# Nanobody variants against a resolvase/invertase-type recombinase

The target was a resolvase/invertase-type recombinase catalytic domain-containing protein from Euryarchaeota.

Target sequence: MQPKNEELLKFEGIISELKRRDIVVLTHRPTRWGYVVDAVIPSEKVVILKMPDFFKFGVAMRMLQDLTTKLNGDGYQVLMMPRRKMNAEQISAFCDEISVKSPVLAA

Starting nanobody, numbered sequentially: EVQLVESGGGVVQPGGSLRLSCAASGFSVSRHRMYWYRQAAGIERELIASISVTGRTDYVKSVKGRFTISRDNSENTMYLQMNSLRAEDTGLYYCATRENSLLTGVFIRHWGQGTLVTVSS

All structures and binding changes were computed rather than measured, and reflect how a prediction model judged each variant's interface.

## N100F/S101V/G105W

In the starting nanobody, the first reference, CDR3 residue N100 lay against target L79 and hydrogen-bonded to the M80 backbone. Binder S101 grazed target M80, and G105 grazed M51 and M80 to P82. Predicted binding was far weaker for the mutant. It could not be docked reliably, but losing the N100 amide's hydrogen bond may have contributed.

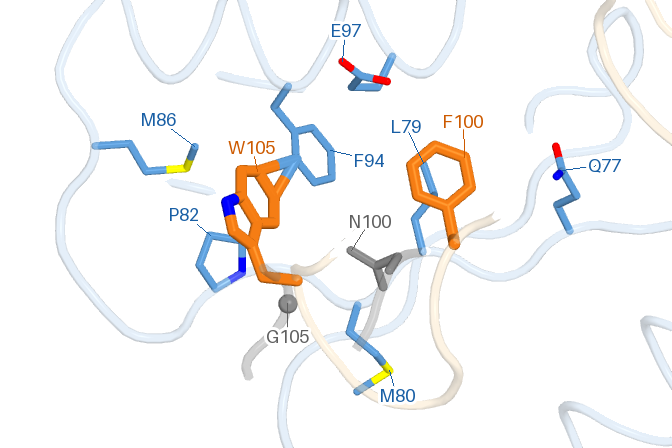
N100F and G105W near target L79, M80 and P82, with old side chains gray, new ones orange and target residues blue. Each close-up shows one of several predicted models, with close polar atoms joined by dashes; the text counts only contacts that most of the models share.

## V53I/S101N

CDR2 residue V53 lightly touched target E44, K45, G75 and Q77, while S101 skimmed target M80. This pair ranked far worse. No dependable pose emerged, and such faint original contacts did not explain the drop.

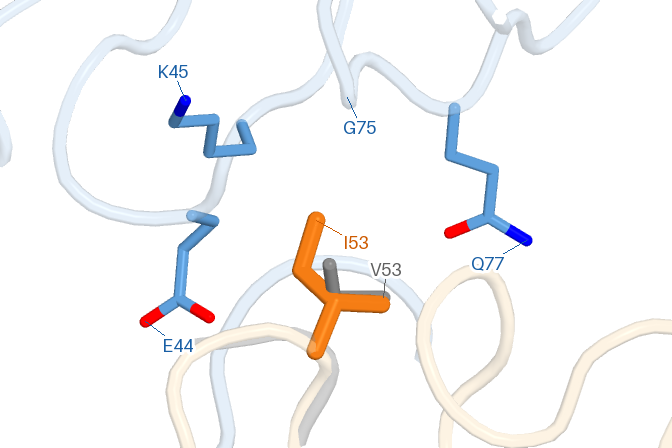
V53I overlaid on the reference pose, beside target E44, K45, G75 and Q77.

## T54V/V106D

T54 in CDR2 hydrogen-bonded to the target S43 backbone and rested on E44 and K45. V106 in CDR3 only brushed target R84. The mutant came out ahead in the prediction and became the reference.

V54 gave up the hydrogen bond but kept the packing, and D106 formed a salt bridge with target R84. Elsewhere, binder V53 settled against target Q77 and D58 eased off target V100. The new charge pair plausibly drove the gain, although neither mutation was tested alone.

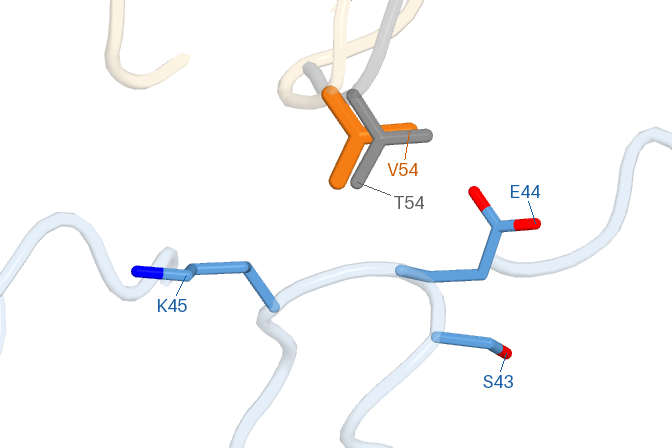
T54V beside target S43, E44 and K45.

## R31Q/L102F/L103E

CDR1 residue R31 lay against target N72 and hydrogen-bonded to its backbone. In CDR3, L102 contacted target M80 and L103 target F57. Predicted binding was essentially unchanged, so the reference stayed.

Q31 still touched target N72 and hydrogen-bonded with Q77. F102 added contact with target T68, while E103 stayed on F57 and bonded to target R83 through its own backbone. These gains may have merely offset the lost bond to N72.

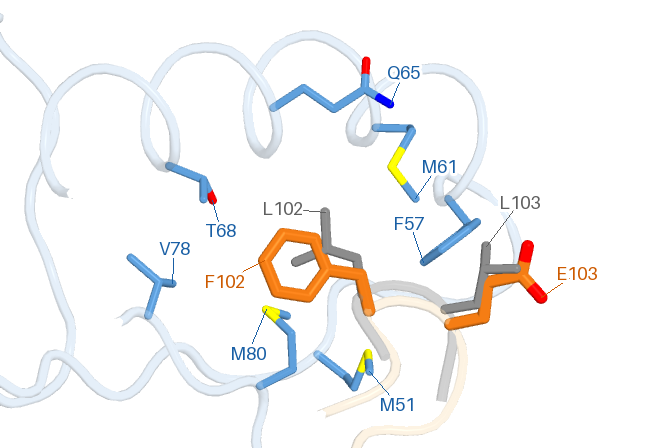
L102F and L103E among target F57, M61, T68 and M80.

## N100L/L102Y

Binder N100 packed against target L79 and M80 and bonded to the M80 backbone, while L102 also leaned on M80. The change was computed to be highly unfavorable, with no reliable placement. Leucine is close to asparagine in size but has no side-chain hydrogen bonding, again suggesting a role for the amide.

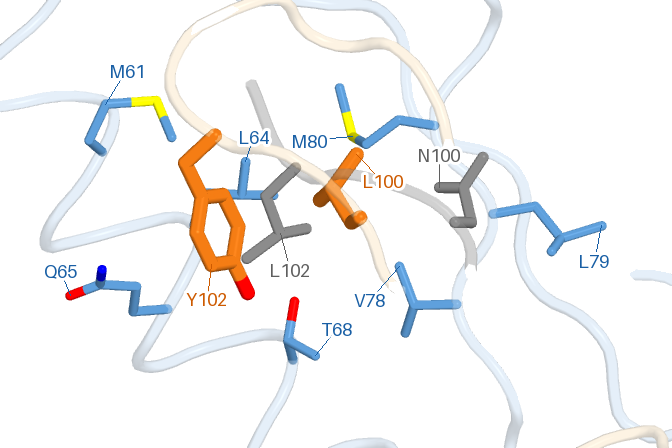
N100L and L102Y near target L64, T68, L79 and M80.

## R56N/T104W

R56 in CDR2 formed a salt bridge with target E44 and touched V100. T104 in CDR3 shared a backbone-to-backbone hydrogen bond with target R83. The mutant fell far behind in the prediction. Its pose was uncertain, but neutral asparagine could not have kept the salt bridge, a likely cost.

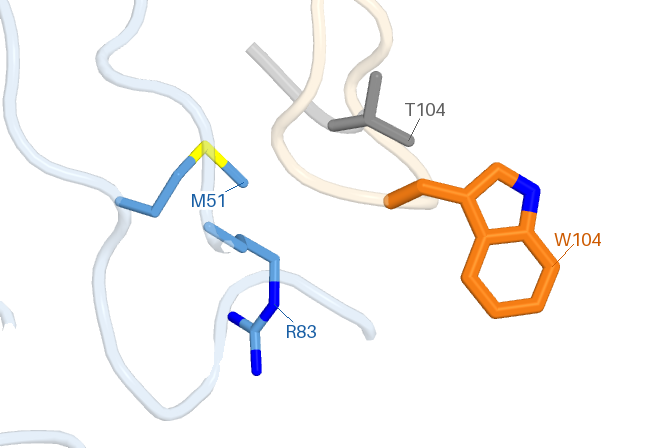
T104W near target M51 and R83.

## N100G/T104W

These mutations replaced the binder residues bonded to the backbones of target M80 and R83. Predicted binding was much weaker, and no trustworthy complex resulted. Glycine removed the amide and may have loosened CDR3, though its effect could not be separated from tryptophan's.

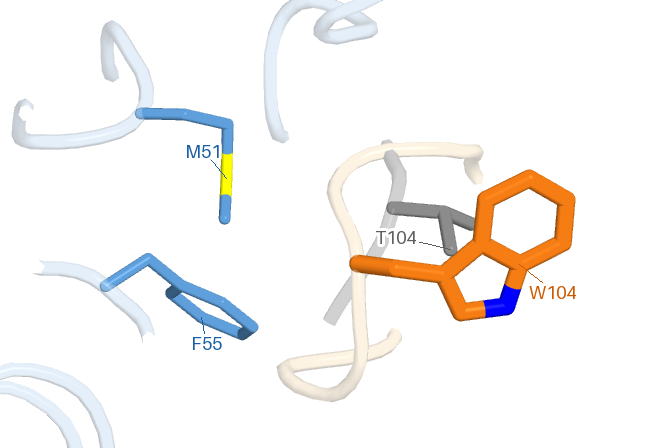
T104W with target M51 and F55.

## S52F/R56Y/G105D

In CDR2, S52 grazed target E44, the salt-bridge partner of R56. Binder G105 sat lightly by target M51 and M80 to P82. The combination ranked far worse and lacked a credible pose. Possible causes included the lost charge pair and a carboxylate placed beside largely nonpolar residues.

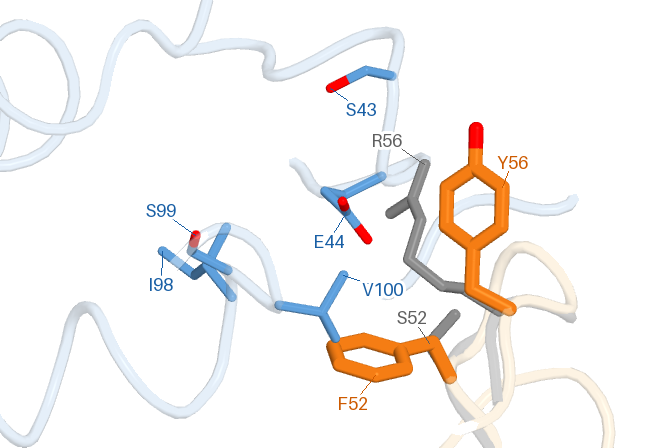
S52F and R56Y overlaid on the reference pose, near target S43, E44 and V100.

## D58Y/T104E

CDR2 residue D58 scarcely reached target V100, and T104 paired with the target R83 backbone. The mutant was computed to be strongly unfavorable and could not be placed with confidence. The contacts offered no clear reason, since a backbone bond does not itself require threonine.

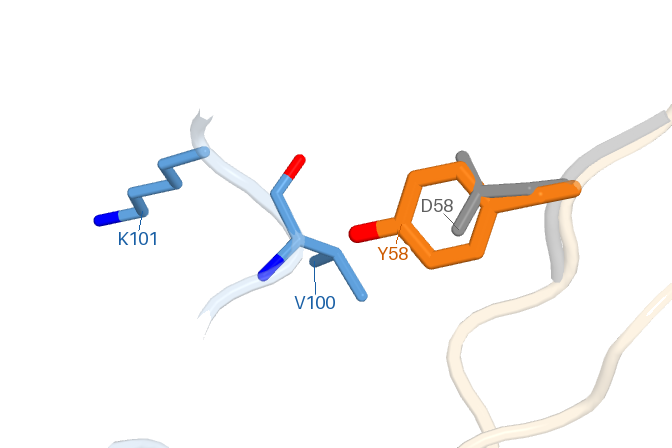
D58Y superimposed on the reference pose, by target V100 and K101.

## R98Y/G105A

CDR3 residue R98 packed against target E97 and formed a salt bridge with it, while G105 skimmed target M51 and M80 to P82. This mutant came out far behind, with no well-defined predicted pose. Losing the positive charge was a likely penalty, and alanine may also have restricted the loop's backbone.

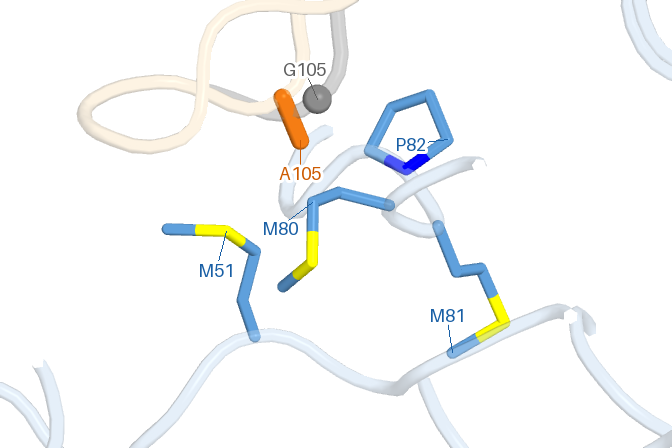
G105A beside target M51, M80, M81 and P82.

## G105A/D106Y/F107W

Next to the lightly contacting G105, binder D106 paired with target R84, and F107 lay on target L79, F94 and E97. Predicted binding became far weaker. No pose was convincing, but the mutations removed a salt bridge and enlarged consecutive residues, which could have crowded the loop.

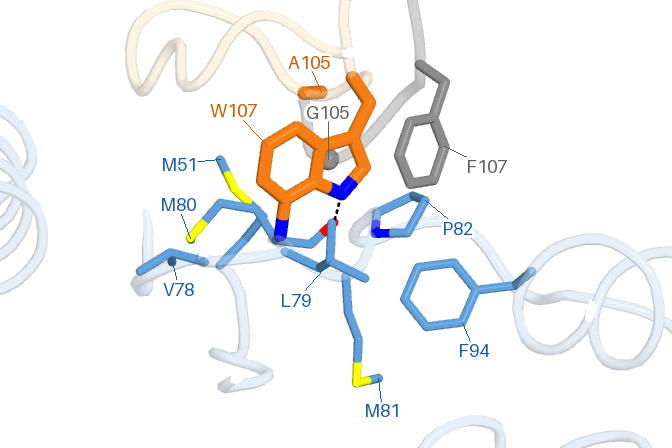
G105A and F107W among target M51, L79, M80 and F94.

## L102Y/T104G

Binder L102 rested on target M80, and T104 bonded to the target R83 backbone. The pair ranked much worse, with its docking unresolved. Both L102Y mutants had now fared badly, perhaps because a hydroxyl suited this nonpolar surface poorly, but each carried another mutation.

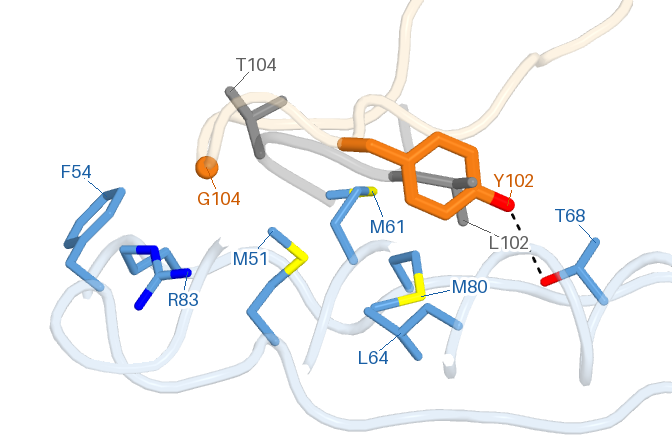
L102Y and T104G near target M61, L64, M80 and R83.

## R31L/V53I/L103E

Binder R31 touched target N72 and bonded to its backbone, V53 contacted target Q77, and L103 lay on target F57. Predicted binding was stronger, and this mutant became the reference.

L31 packed against target N72 and G75, with its backbone bonded to Q77. I53 lay on target E44 and K45, and E103 met target M61 while its backbone bonded to R83. Since L103E had also appeared in a neutral mutant, better nonpolar packing at 31 and 53 was a plausible explanation. The tolerance of V53I here cast suspicion on S101N in the earlier pair, although the backgrounds differed.

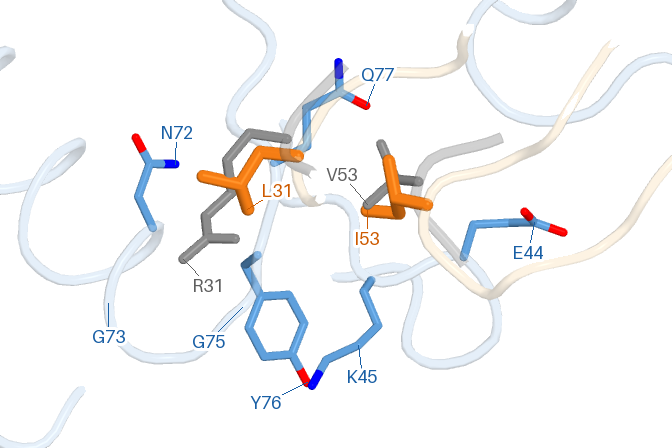
R31L and V53I with target E44, K45, N72, G75 and Q77.

## L31Y/Y35R/G105F

Binder L31 contacted target N72, G75 and Q77. Y35 in CDR1 only grazed target E97, as G105 did target M51 and M80 to P82. The mutant ranked worse.

Y31 added a bond to the target N72 backbone, R35 formed a salt bridge with target E97, and F105 packed against target M51, L64, M80 and R83. However, I53 lost its packing with target E44, and N100 with target L79. The added bulk may have disturbed the existing fit.

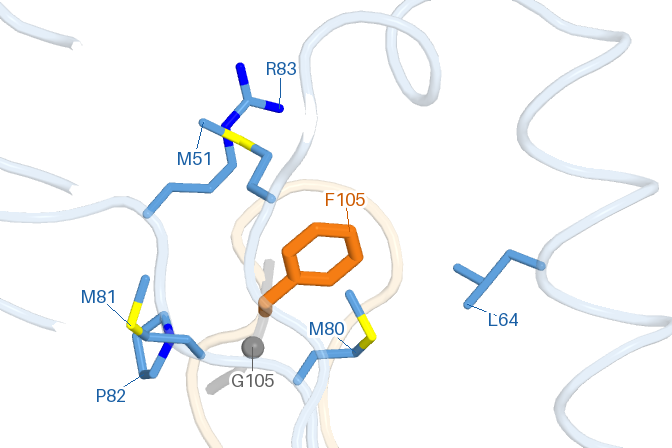
G105F among target M51, L64, M80 and R83.

## I53R/E103I/T104W

Binder I53 lay on target E44 and K45, and E103 on target M61. The backbones of E103 and T104 bonded to target R83. The change was computed to be very unfavorable.

R53 hydrogen-bonded to the backbones of target E44, K45 and G75, I103 touched target F57 and M61, and W104 packed against target R83. The bonds to R83 survived, so the contacts did not account for the loss.

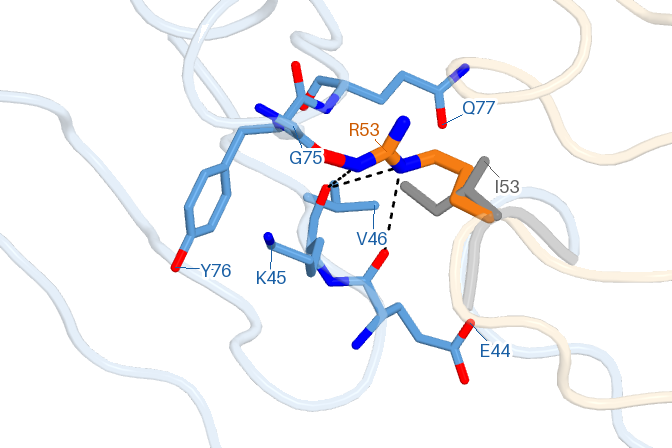
I53R beside target E44, K45, G75, Y76 and Q77.

## G105Y/F107N

Binder G105 made only slight contact around target M51 and M80, whereas F107 covered target L79, F94 and E97. The mutant finished far behind in the prediction.

The pose shifted. Y105 lay among target M51, P52, F55, M61, L64 and M80, and N107 bonded to the target M80 backbone. Binder R33 and Y35 gained contacts with target E44 and E97, respectively, but L31 lost its hold on target N72, G75 and Q77. Moving the aromatic bulk along CDR3 may have pulled the nanobody out of position.

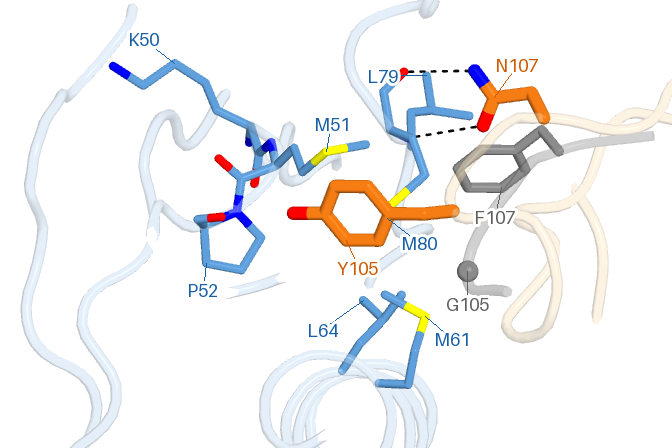
G105Y and F107N near target M51, M61, L79 and M80, with the reference binder overlaid on the mutant's pose.

## L31N/H32P/E103L

In CDR1, L31 contacted target N72, G75 and Q77, and H32 brushed Q77. Binder E103 touched target M61 and bonded to R83. Predicted binding was weaker.

N31 and P32 hardly reached target Q77, and I53 came away from target E44 and K45. L103 kept the earlier contacts and added target F57, so the CDR1 mutations seemed the likelier cause.

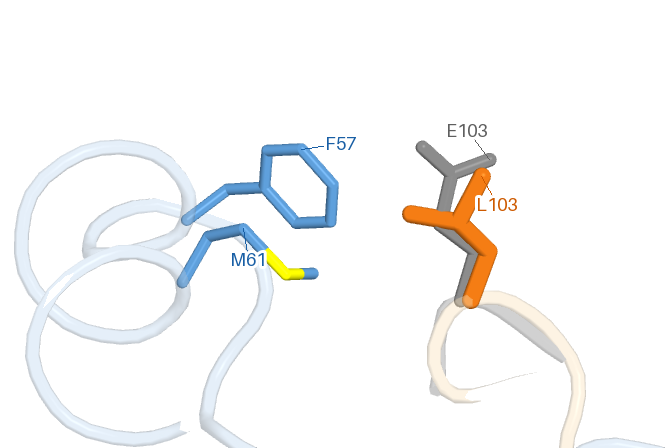
E103L beside target F57 and M61.

## The final design and the target's preferences

The best design carried R31L/V53I/T54V/L103E/V106D. It ranked far better than the start, and its predicted interface was moderately confident.

Final sequence: EVQLVESGGGVVQPGGSLRLSCAASGFSVSLHRMYWYRQAAGIERELIASISIVGRTDYVKSVKGRFTISRDNSENTMYLQMNSLRAEDTGLYYCATRENSLETGDFIRHWGQGTLVTVSS

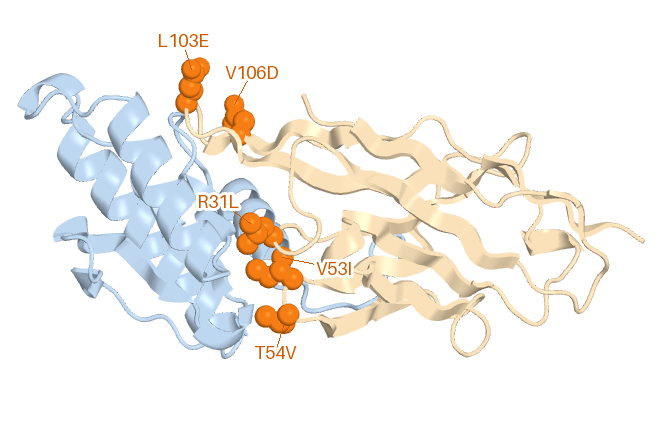
The final complex, with the target pale blue, the binder pale orange and side chains differing from the start as orange spheres.

Because mutations always came in groups, preferences at single positions remained inferences. The predictions favored aliphatic side chains at binder position 31, against target N72 and G75, and at 53 and 54, against target E44 and K45. They also favored complementary charges: binder R56, R98 and D106 opposite target E44, E97 and R84, respectively.

CDR3 carried much of the modelled interface. The preferred loop had an amide at 100 for the target M80 backbone, leucine at 102 against M80, and phenylalanine at 107 against target L79 and F94. Positions 103 and 104 held target R83 through their backbones, with glutamate or leucine able to serve at 103 and threonine best retained at 104.

The predictions argued against removing the salt bridges or replacing binder N100, T104, G105 or F107, since every mutant that did so ranked lower. They also gave no support to adding bulk at 104 or 105, even when it produced new contacts.